# Edits to a minibinder against an HxlR-family regulator

The target is an HxlR-family DNA-binding transcriptional regulator from Chitinophaga.

Target sequence: METATCTDKCRTVMPAAEDALYIIAGKWKVRIIIALASGDKRFNELQRTLTGISARVLSNELKDLELNGLVSRKTLDNGTVLYVRNAYADSLRNVMHELVQWGIGHKEKIRNREI

Starting binder sequence: SRDARDARRLRRQLALWLRGVKRDPELARRVRRAARRIREYRRRGGDPEDAEARLGFKDGSPEVKVLYLVELLSNYNPGVSEAEVAEAIERRLQ

All structures and outcomes here are computed predictions, untested by experiment.

## D59→E/Y68→E/N75→Q

In the starting binder, the first baseline, loop residue D59 hydrogen-bonds to target T75. On helix 4, Y68 lies against target K63, E66 and L67, and binder N75 hydrogen-bonds to target N60. Does D59→E/Y68→E/N75→Q compromise recognition of the target?

Yes, predicted recognition is severely compromised, and no reliable pose emerges. Replacing a ring with a carboxylate beside target E66 may be partly responsible.

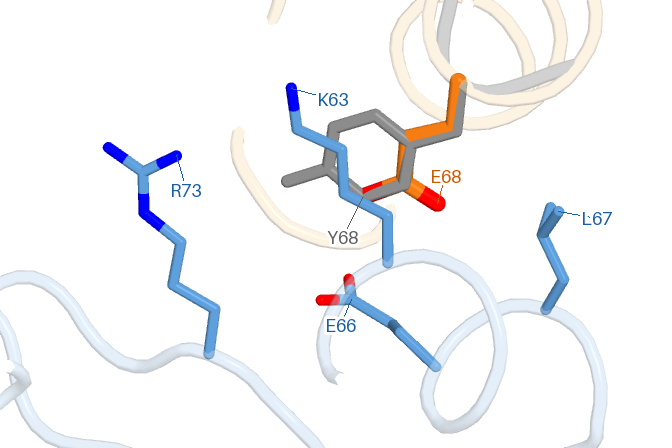
Y68→E overlaid on the baseline pose, with the old side chain gray, the new one orange, and target K63, E66, L67 and R73 blue. These views use one predicted model apiece and draw its polar contacts as dashes; some don't hold up in repeat predictions, and the text doesn't count them.

## E52→W/Y68→N

Binder E52, on helix 3, forms a salt bridge with target R73, while binder Y68 covers target K63, E66 and L67. Would E52→W/Y68→N disrupt binding?

Yes, modelled binding weakens. The binder sits differently, with W52 against target Q47. Its N68 hydrogen-bonds to that same glutamine and touches target A55. Losing both the bridge and the ring probably loosens the original arrangement.

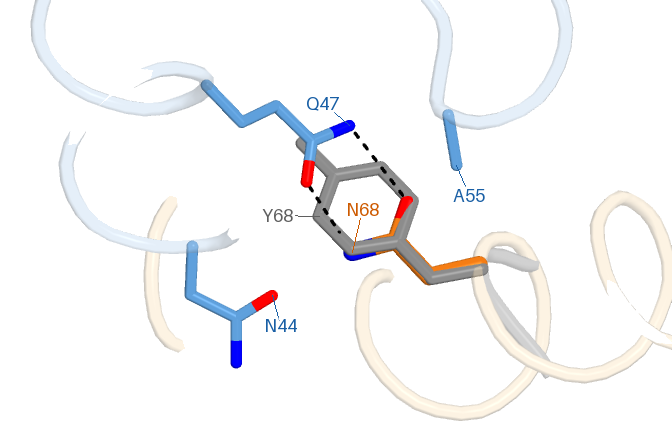
Y68→N with target N44, Q47 and A55, the baseline overlaid on the candidate's pose.

## K65→V/Y68→E/L69→F

K65, Y68 and L69 on binder helix 4 all touch target L67. Suppose someone swaps in K65→V/Y68→E/L69→F. Would that be an upgrade?

No, it is a steep predicted downgrade, with no dependable placement. A charged E68 plausibly makes a poor cover for the target's leucine, though the edits cannot be judged separately.

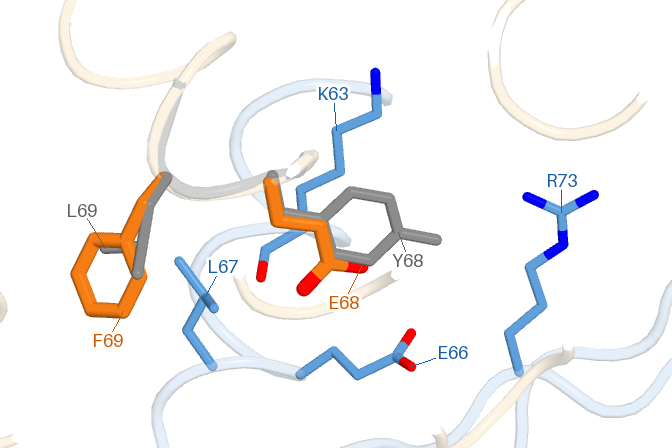
Y68→E/L69→F on the baseline pose, with target K63, E66, L67 and R73.

## E52→Y/D59→Q/G60→K

Binder E52 pairs with target R73. In the binder's loop, D59 hydrogen-bonds to target T75 and G60 grazes target E66. After E52→Y/D59→Q/G60→K, how well is this binder expected to bind?

Probably less well than before, and its position is uncertain. Losing the salt bridge or glycine's backbone flexibility could contribute.

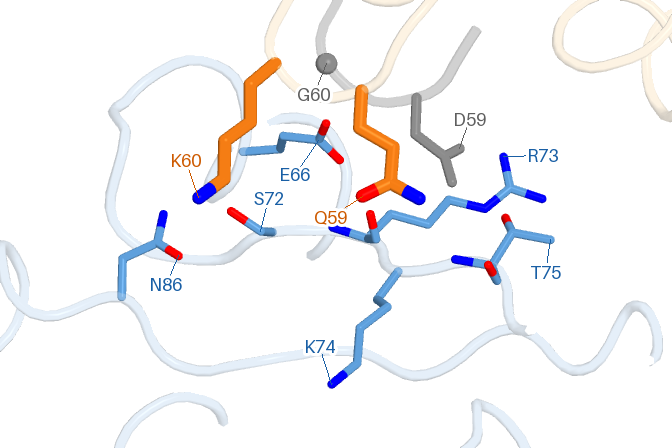
D59→Q/G60→K with target E66, S72, R73, K74, T75 and N86.

## L10→Y/R12→N/E71→Y

On binder helix 1, L10 brushes target D64 and L67, and R12 pairs with target D19. On helix 4, E71 pairs with target K63. Does L10→Y/R12→N/E71→Y compromise recognition?

Yes, predicted recognition suffers badly, leaving no convincing complex. Two salt bridges lose their binder partners, and tyrosine may crowd position 10.

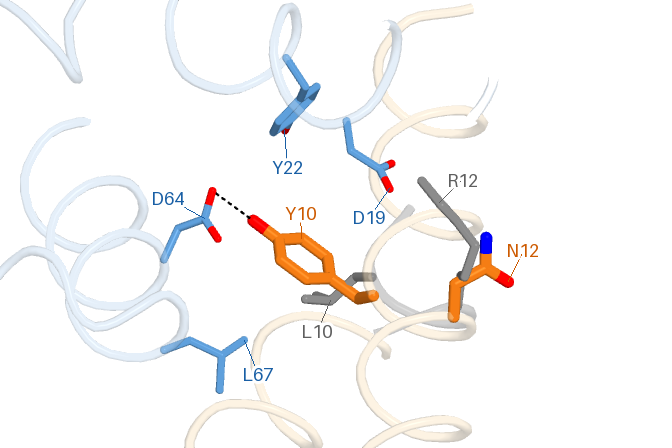
L10→Y/R12→N with target D19, Y22, D64 and L67.

## L10→F/K65→E

Binder L10 skims target D64 and L67, and binder K65 rests on that same leucine. Would L10→F/K65→E disrupt binding?

Yes, modelled binding is heavily disrupted, and the pose is unresolved. Phenylalanine may be too bulky, while glutamate may be unwelcome near the target's acidic D64 and E66.

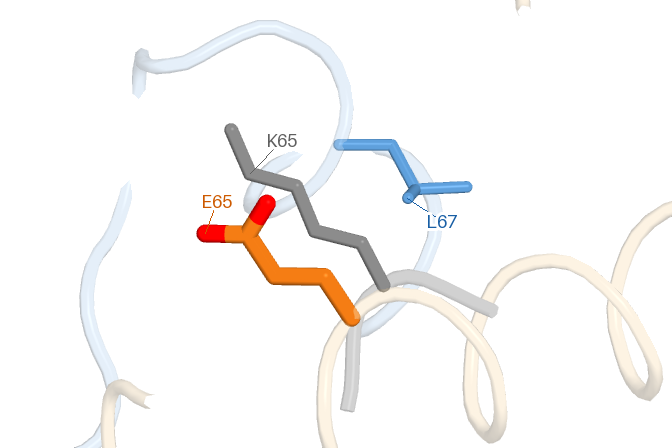
K65→E on the baseline pose, with target L67.

## R9→H/L16→R/L69→F

On binder helix 1, R9 lies against and hydrogen-bonds to target Y22 and pairs with target D64. Binder L16 has no lasting contact, and L69 touches target L67. Suppose someone swaps in R9→H/L16→R/L69→F. Would that be an upgrade?

Yes, it is a predicted upgrade, and this candidate becomes the baseline. H9 stays against target Y22 and hydrogen-bonds to target D19, which also gains a salt bridge from R16. F69 keeps the contact with target L67. The extra polar partners for D19 are a likely reason, although no edit is tested alone.

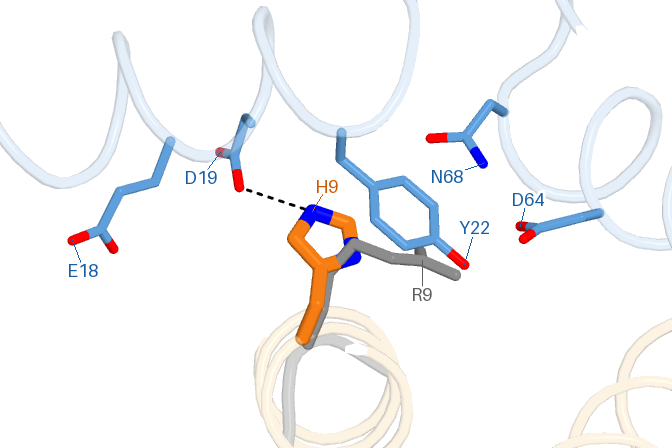
R9→H with target E18, D19, Y22, D64 and N68.

## R16→L/E26→R/Y68→L

Binder R16 pairs with target D19, while E26 on helix 2 has no regular target partner. Binder Y68 covers target K63, E66 and L67, now hydrogen-bonding to E66 too. After R16→L/E26→R/Y68→L, how well is this binder expected to bind?

Probably far less well, and it cannot be placed reliably. The leucines can supply neither the salt bridge nor the hydrogen bond, which may explain the drop.

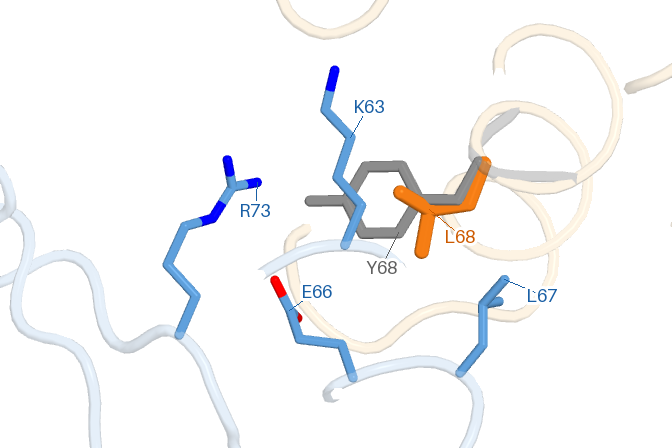
Y68→L on the baseline pose, with target K63, E66, L67 and R73.

## H9→D/E71→Q

Binder H9 contacts target D19 and Y22, and binder E71 pairs with target K63. Does H9→D/E71→Q compromise recognition?

Yes, predicted recognition falls sharply, with no clear pose. Aspartate probably repels target D19, and neutral glutamine cannot balance the charge of target K63.

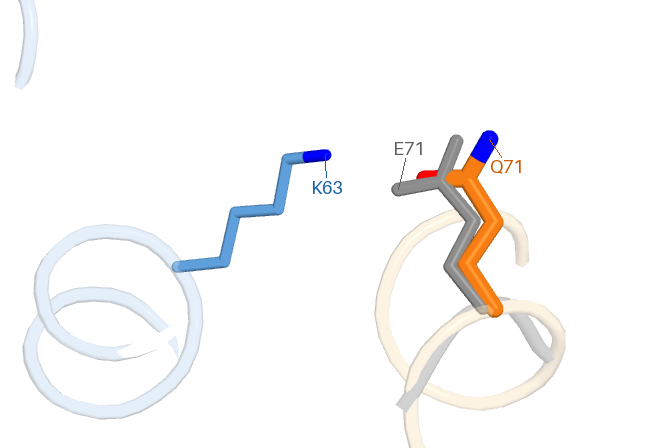
E71→Q on the baseline pose, with target K63.

## L10→F/D59→G/F69→Y

Binder L10 lightly touches target Y22, D64 and L67. Binder D59 now pairs with target R73 besides hydrogen-bonding to target T75, and F69 rests on target L67. Would L10→F/D59→G/F69→Y disrupt binding?

Yes, computed binding is greatly weakened, and no trustworthy complex appears. Glycine removes the loop's contacting side chain, and the two larger residues may fit poorly around target L67.

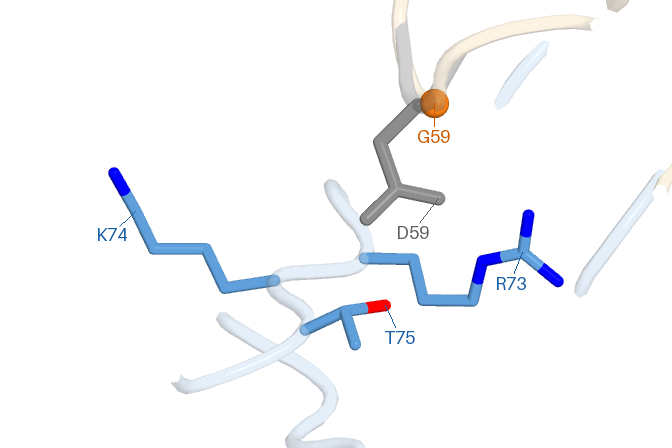
D59→G on the baseline pose, with target R73, K74 and T75.

## Q13→S/E52→Y/E71→I

Q13 on binder helix 1 hydrogen-bonds to target N68 and the backbone of target L67. Binder E52 and E71 pair with target R73 and K63, respectively. Suppose someone swaps in Q13→S/E52→Y/E71→I. Would that be an upgrade?

No, it is a large predicted downgrade, with the placement in doubt. Neither salt bridge can form, and serine is probably too short to reach glutamine's partners.

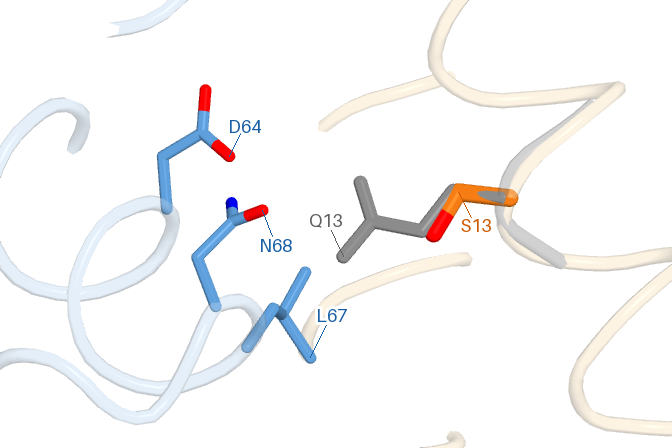
Q13→S on the baseline pose, with target D64, L67 and N68.

## D6→W/H9→I/D59→Q

On binder helix 1, D6 and H9 touch target Y22, and H9 hydrogen-bonds to target D19. Binder D59 holds target R73 and T75. After D6→W/H9→I/D59→Q, how well is this binder expected to bind?

Probably better than before, so these edits join the baseline. W6 spreads over target L21 and Y22, I9 meets target E18 and Y22, and Q59 lies along target R73 while hydrogen-bonding to target T75. Binder R12 and Y76 gain contacts with target P15 and Y22, respectively, though Q13 loses its bond to target N68. Broader packing and less negative charge near the target's acidic residues could both help.

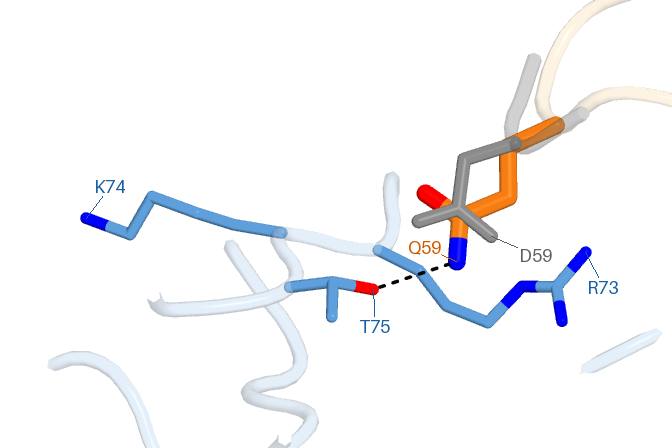
D59→Q with target R73, K74 and T75.

## W6→I/I9→R/L72→E

Binder W6 covers target L21 and Y22, and I9 meets target E18 and Y22. L72 on helix 4 sits against target N60 and D64. Does W6→I/I9→R/L72→E compromise recognition?

Yes, predicted recognition is much poorer, and the binder finds no definite position. A likely cause is the carboxylate placed beside target D64, where leucine offers nonpolar packing.

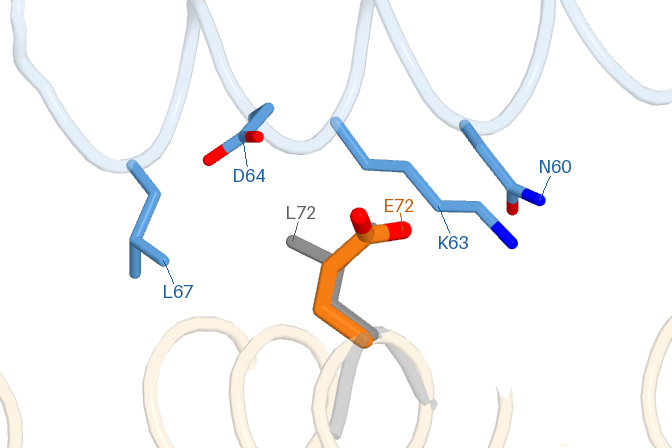
L72→E on the baseline pose, with target N60, K63, D64 and L67.

## R8→P/L10→M/E71→R

Binder R8 grazes target E18, L10 touches target Y22, and E71 pairs with target K63. Would R8→P/L10→M/E71→R disrupt binding?

Yes, modelled binding is severely disrupted, without a credible pose. Proline may distort helix 1, and arginine probably repels target K63.

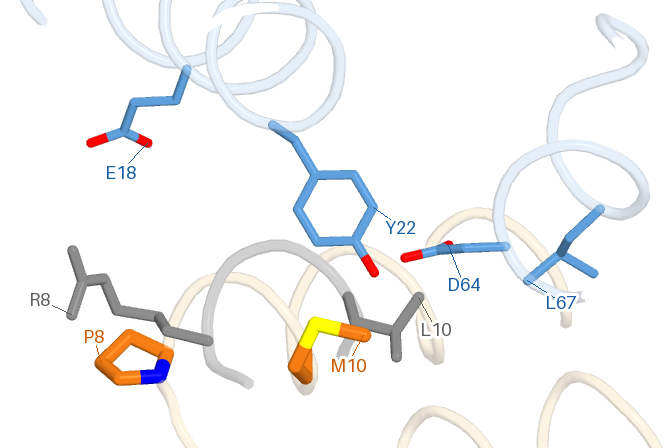
R8→P/L10→M on the baseline pose, with target E18, Y22, D64 and L67.

## R12→K/R16→P/Y68→Q

Binder R12 contacts target P15 and pairs with target E18 and D19, sharing D19 with binder R16. Binder Y68 lies on target K63 and E66 and hydrogen-bonds to target R73. Suppose someone swaps in R12→K/R16→P/Y68→Q. Would that be an upgrade?

No, it is a major predicted downgrade, and the complex is poorly defined. Proline removes a salt bridge and may bend helix 1, while glutamine probably cannot match the ring's packing.

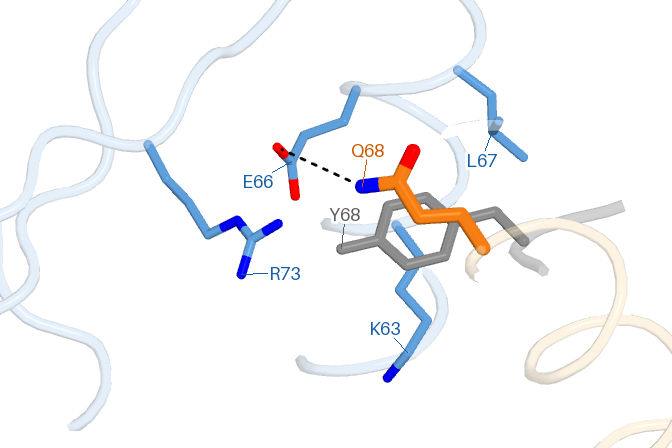
Y68→Q with target K63, E66, L67 and R73.

## W6→R/I9→H

Binder W6 rests on target L21 and Y22, and binder I9 on target E18 and Y22. After W6→R/I9→H, how well is this binder expected to bind?

Probably better than before, making this candidate the baseline. Both new residues touch target Y22, and H9 hydrogen-bonds to target D19. Binder Q13 regains its bond to target N68, while binder R12 and Y76 release target P15 and Y22. The restored hydrogen bonds and added positive charge near an acidic surface may outweigh the lost packing.

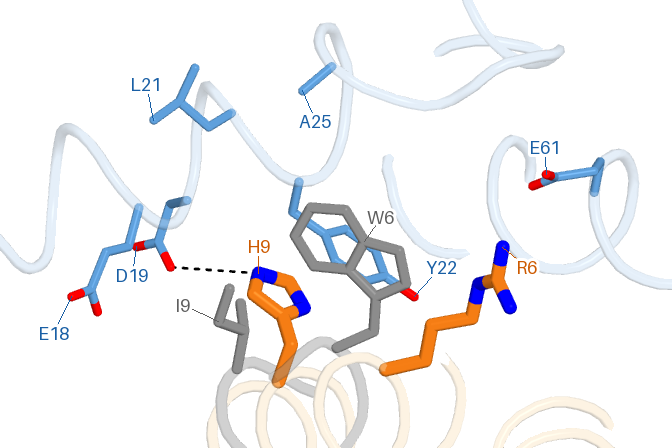
W6→R/I9→H with target E18, D19, L21, Y22, A25 and E61.

## H9→Y/Q59→P/Y68→L

Besides their packing contacts, binder H9 hydrogen-bonds to target D19, Q59 to target T75, and Y68 to target E66 and R73. Does H9→Y/Q59→P/Y68→L compromise recognition?

Yes, predicted recognition declines. Y9 lies against target D19 and Y22, P59 only skims target R73, and L68 still covers target K63, E66 and L67. Binder Y76 picks up target N60. Much of the packing survives, so the missing hydrogen bonds are a plausible cause.

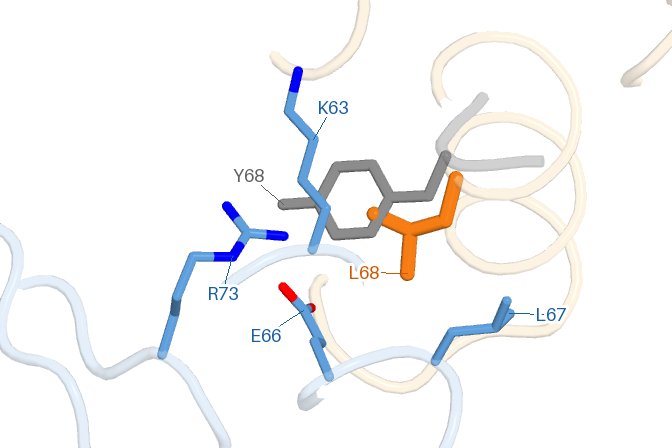
Y68→L with target K63, E66, L67 and R73.

## Q59→I/K65→F/Y68→W

Binder Q59 contacts target R73 and T75, K65 touches target L67, and Y68 engages target K63, E66, L67 and R73. Would Q59→I/K65→F/Y68→W disrupt binding?

No, modelled binding looks about the same, and the baseline stands. I59 touches target R73 without bonding to T75, and F65 rests on target L67, whose backbone gains a hydrogen bond from binder Q13. W68 keeps tyrosine's packing and its bond to target E66, suggesting that another ring with a hydrogen-bond donor can serve here.

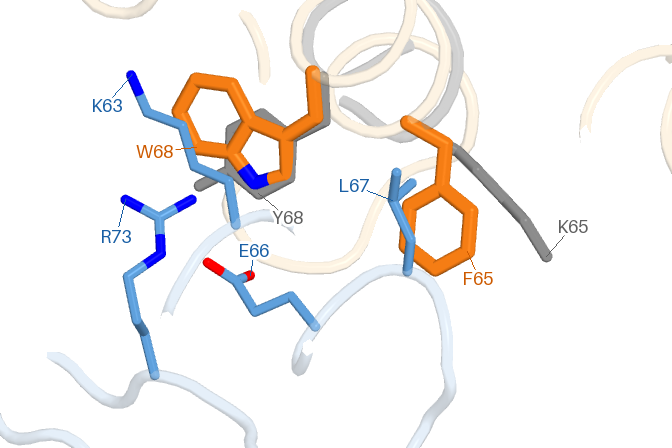
K65→F/Y68→W with target K63, E66, L67 and R73.

## The resulting design

The best design carries D6→R/R9→H/L16→R/D59→Q/L69→F relative to the start. It is predicted to bind far better, with a confidently modelled interface.

Its sequence: SRDARRARHLRRQLARWLRGVKRDPELARRVRRAARRIREYRRRGGDPEDAEARLGFKQGSPEVKVLYFVELLSNYNPGVSEAEVAEAIERRLQ

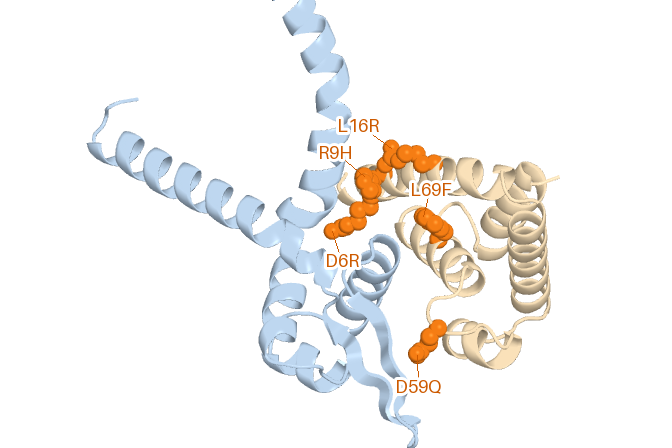
The whole complex, with the target pale blue, the binder pale orange, and side chains that differ from the start as orange spheres.

## What does this target want from a binder?

Every candidate combines edits, so preferences at single positions are inferences. On helix 1, the predictions favor arginines at 12 and 16 paired with target D19, and histidine at 9 reaching both target D19 and Y22. They also favor arginine at 6 against target Y22 and glutamine at 13 bonded to target N68.

On helix 4, they favor an aromatic hydrogen-bond donor at 68 over target K63, E66 and L67. Positions 65 and 69 offer hydrocarbon surface to target L67, and leucine at 72 covers target N60, K63 and D64. Around this patch, the favored designs keep binder E71 paired with target K63, E52 with target R73, and N75 bonded to target N60. Loop position 59 appears to need no charge, with glutamine or isoleucine lying against target R73.

The predictions disfavor candidates with acids at binder positions 9, 65, 68 or 72, prolines in helix 1, or replacements for L10. They also disfavor those that give up the ring at 68 or the salt bridges from E52 and E71.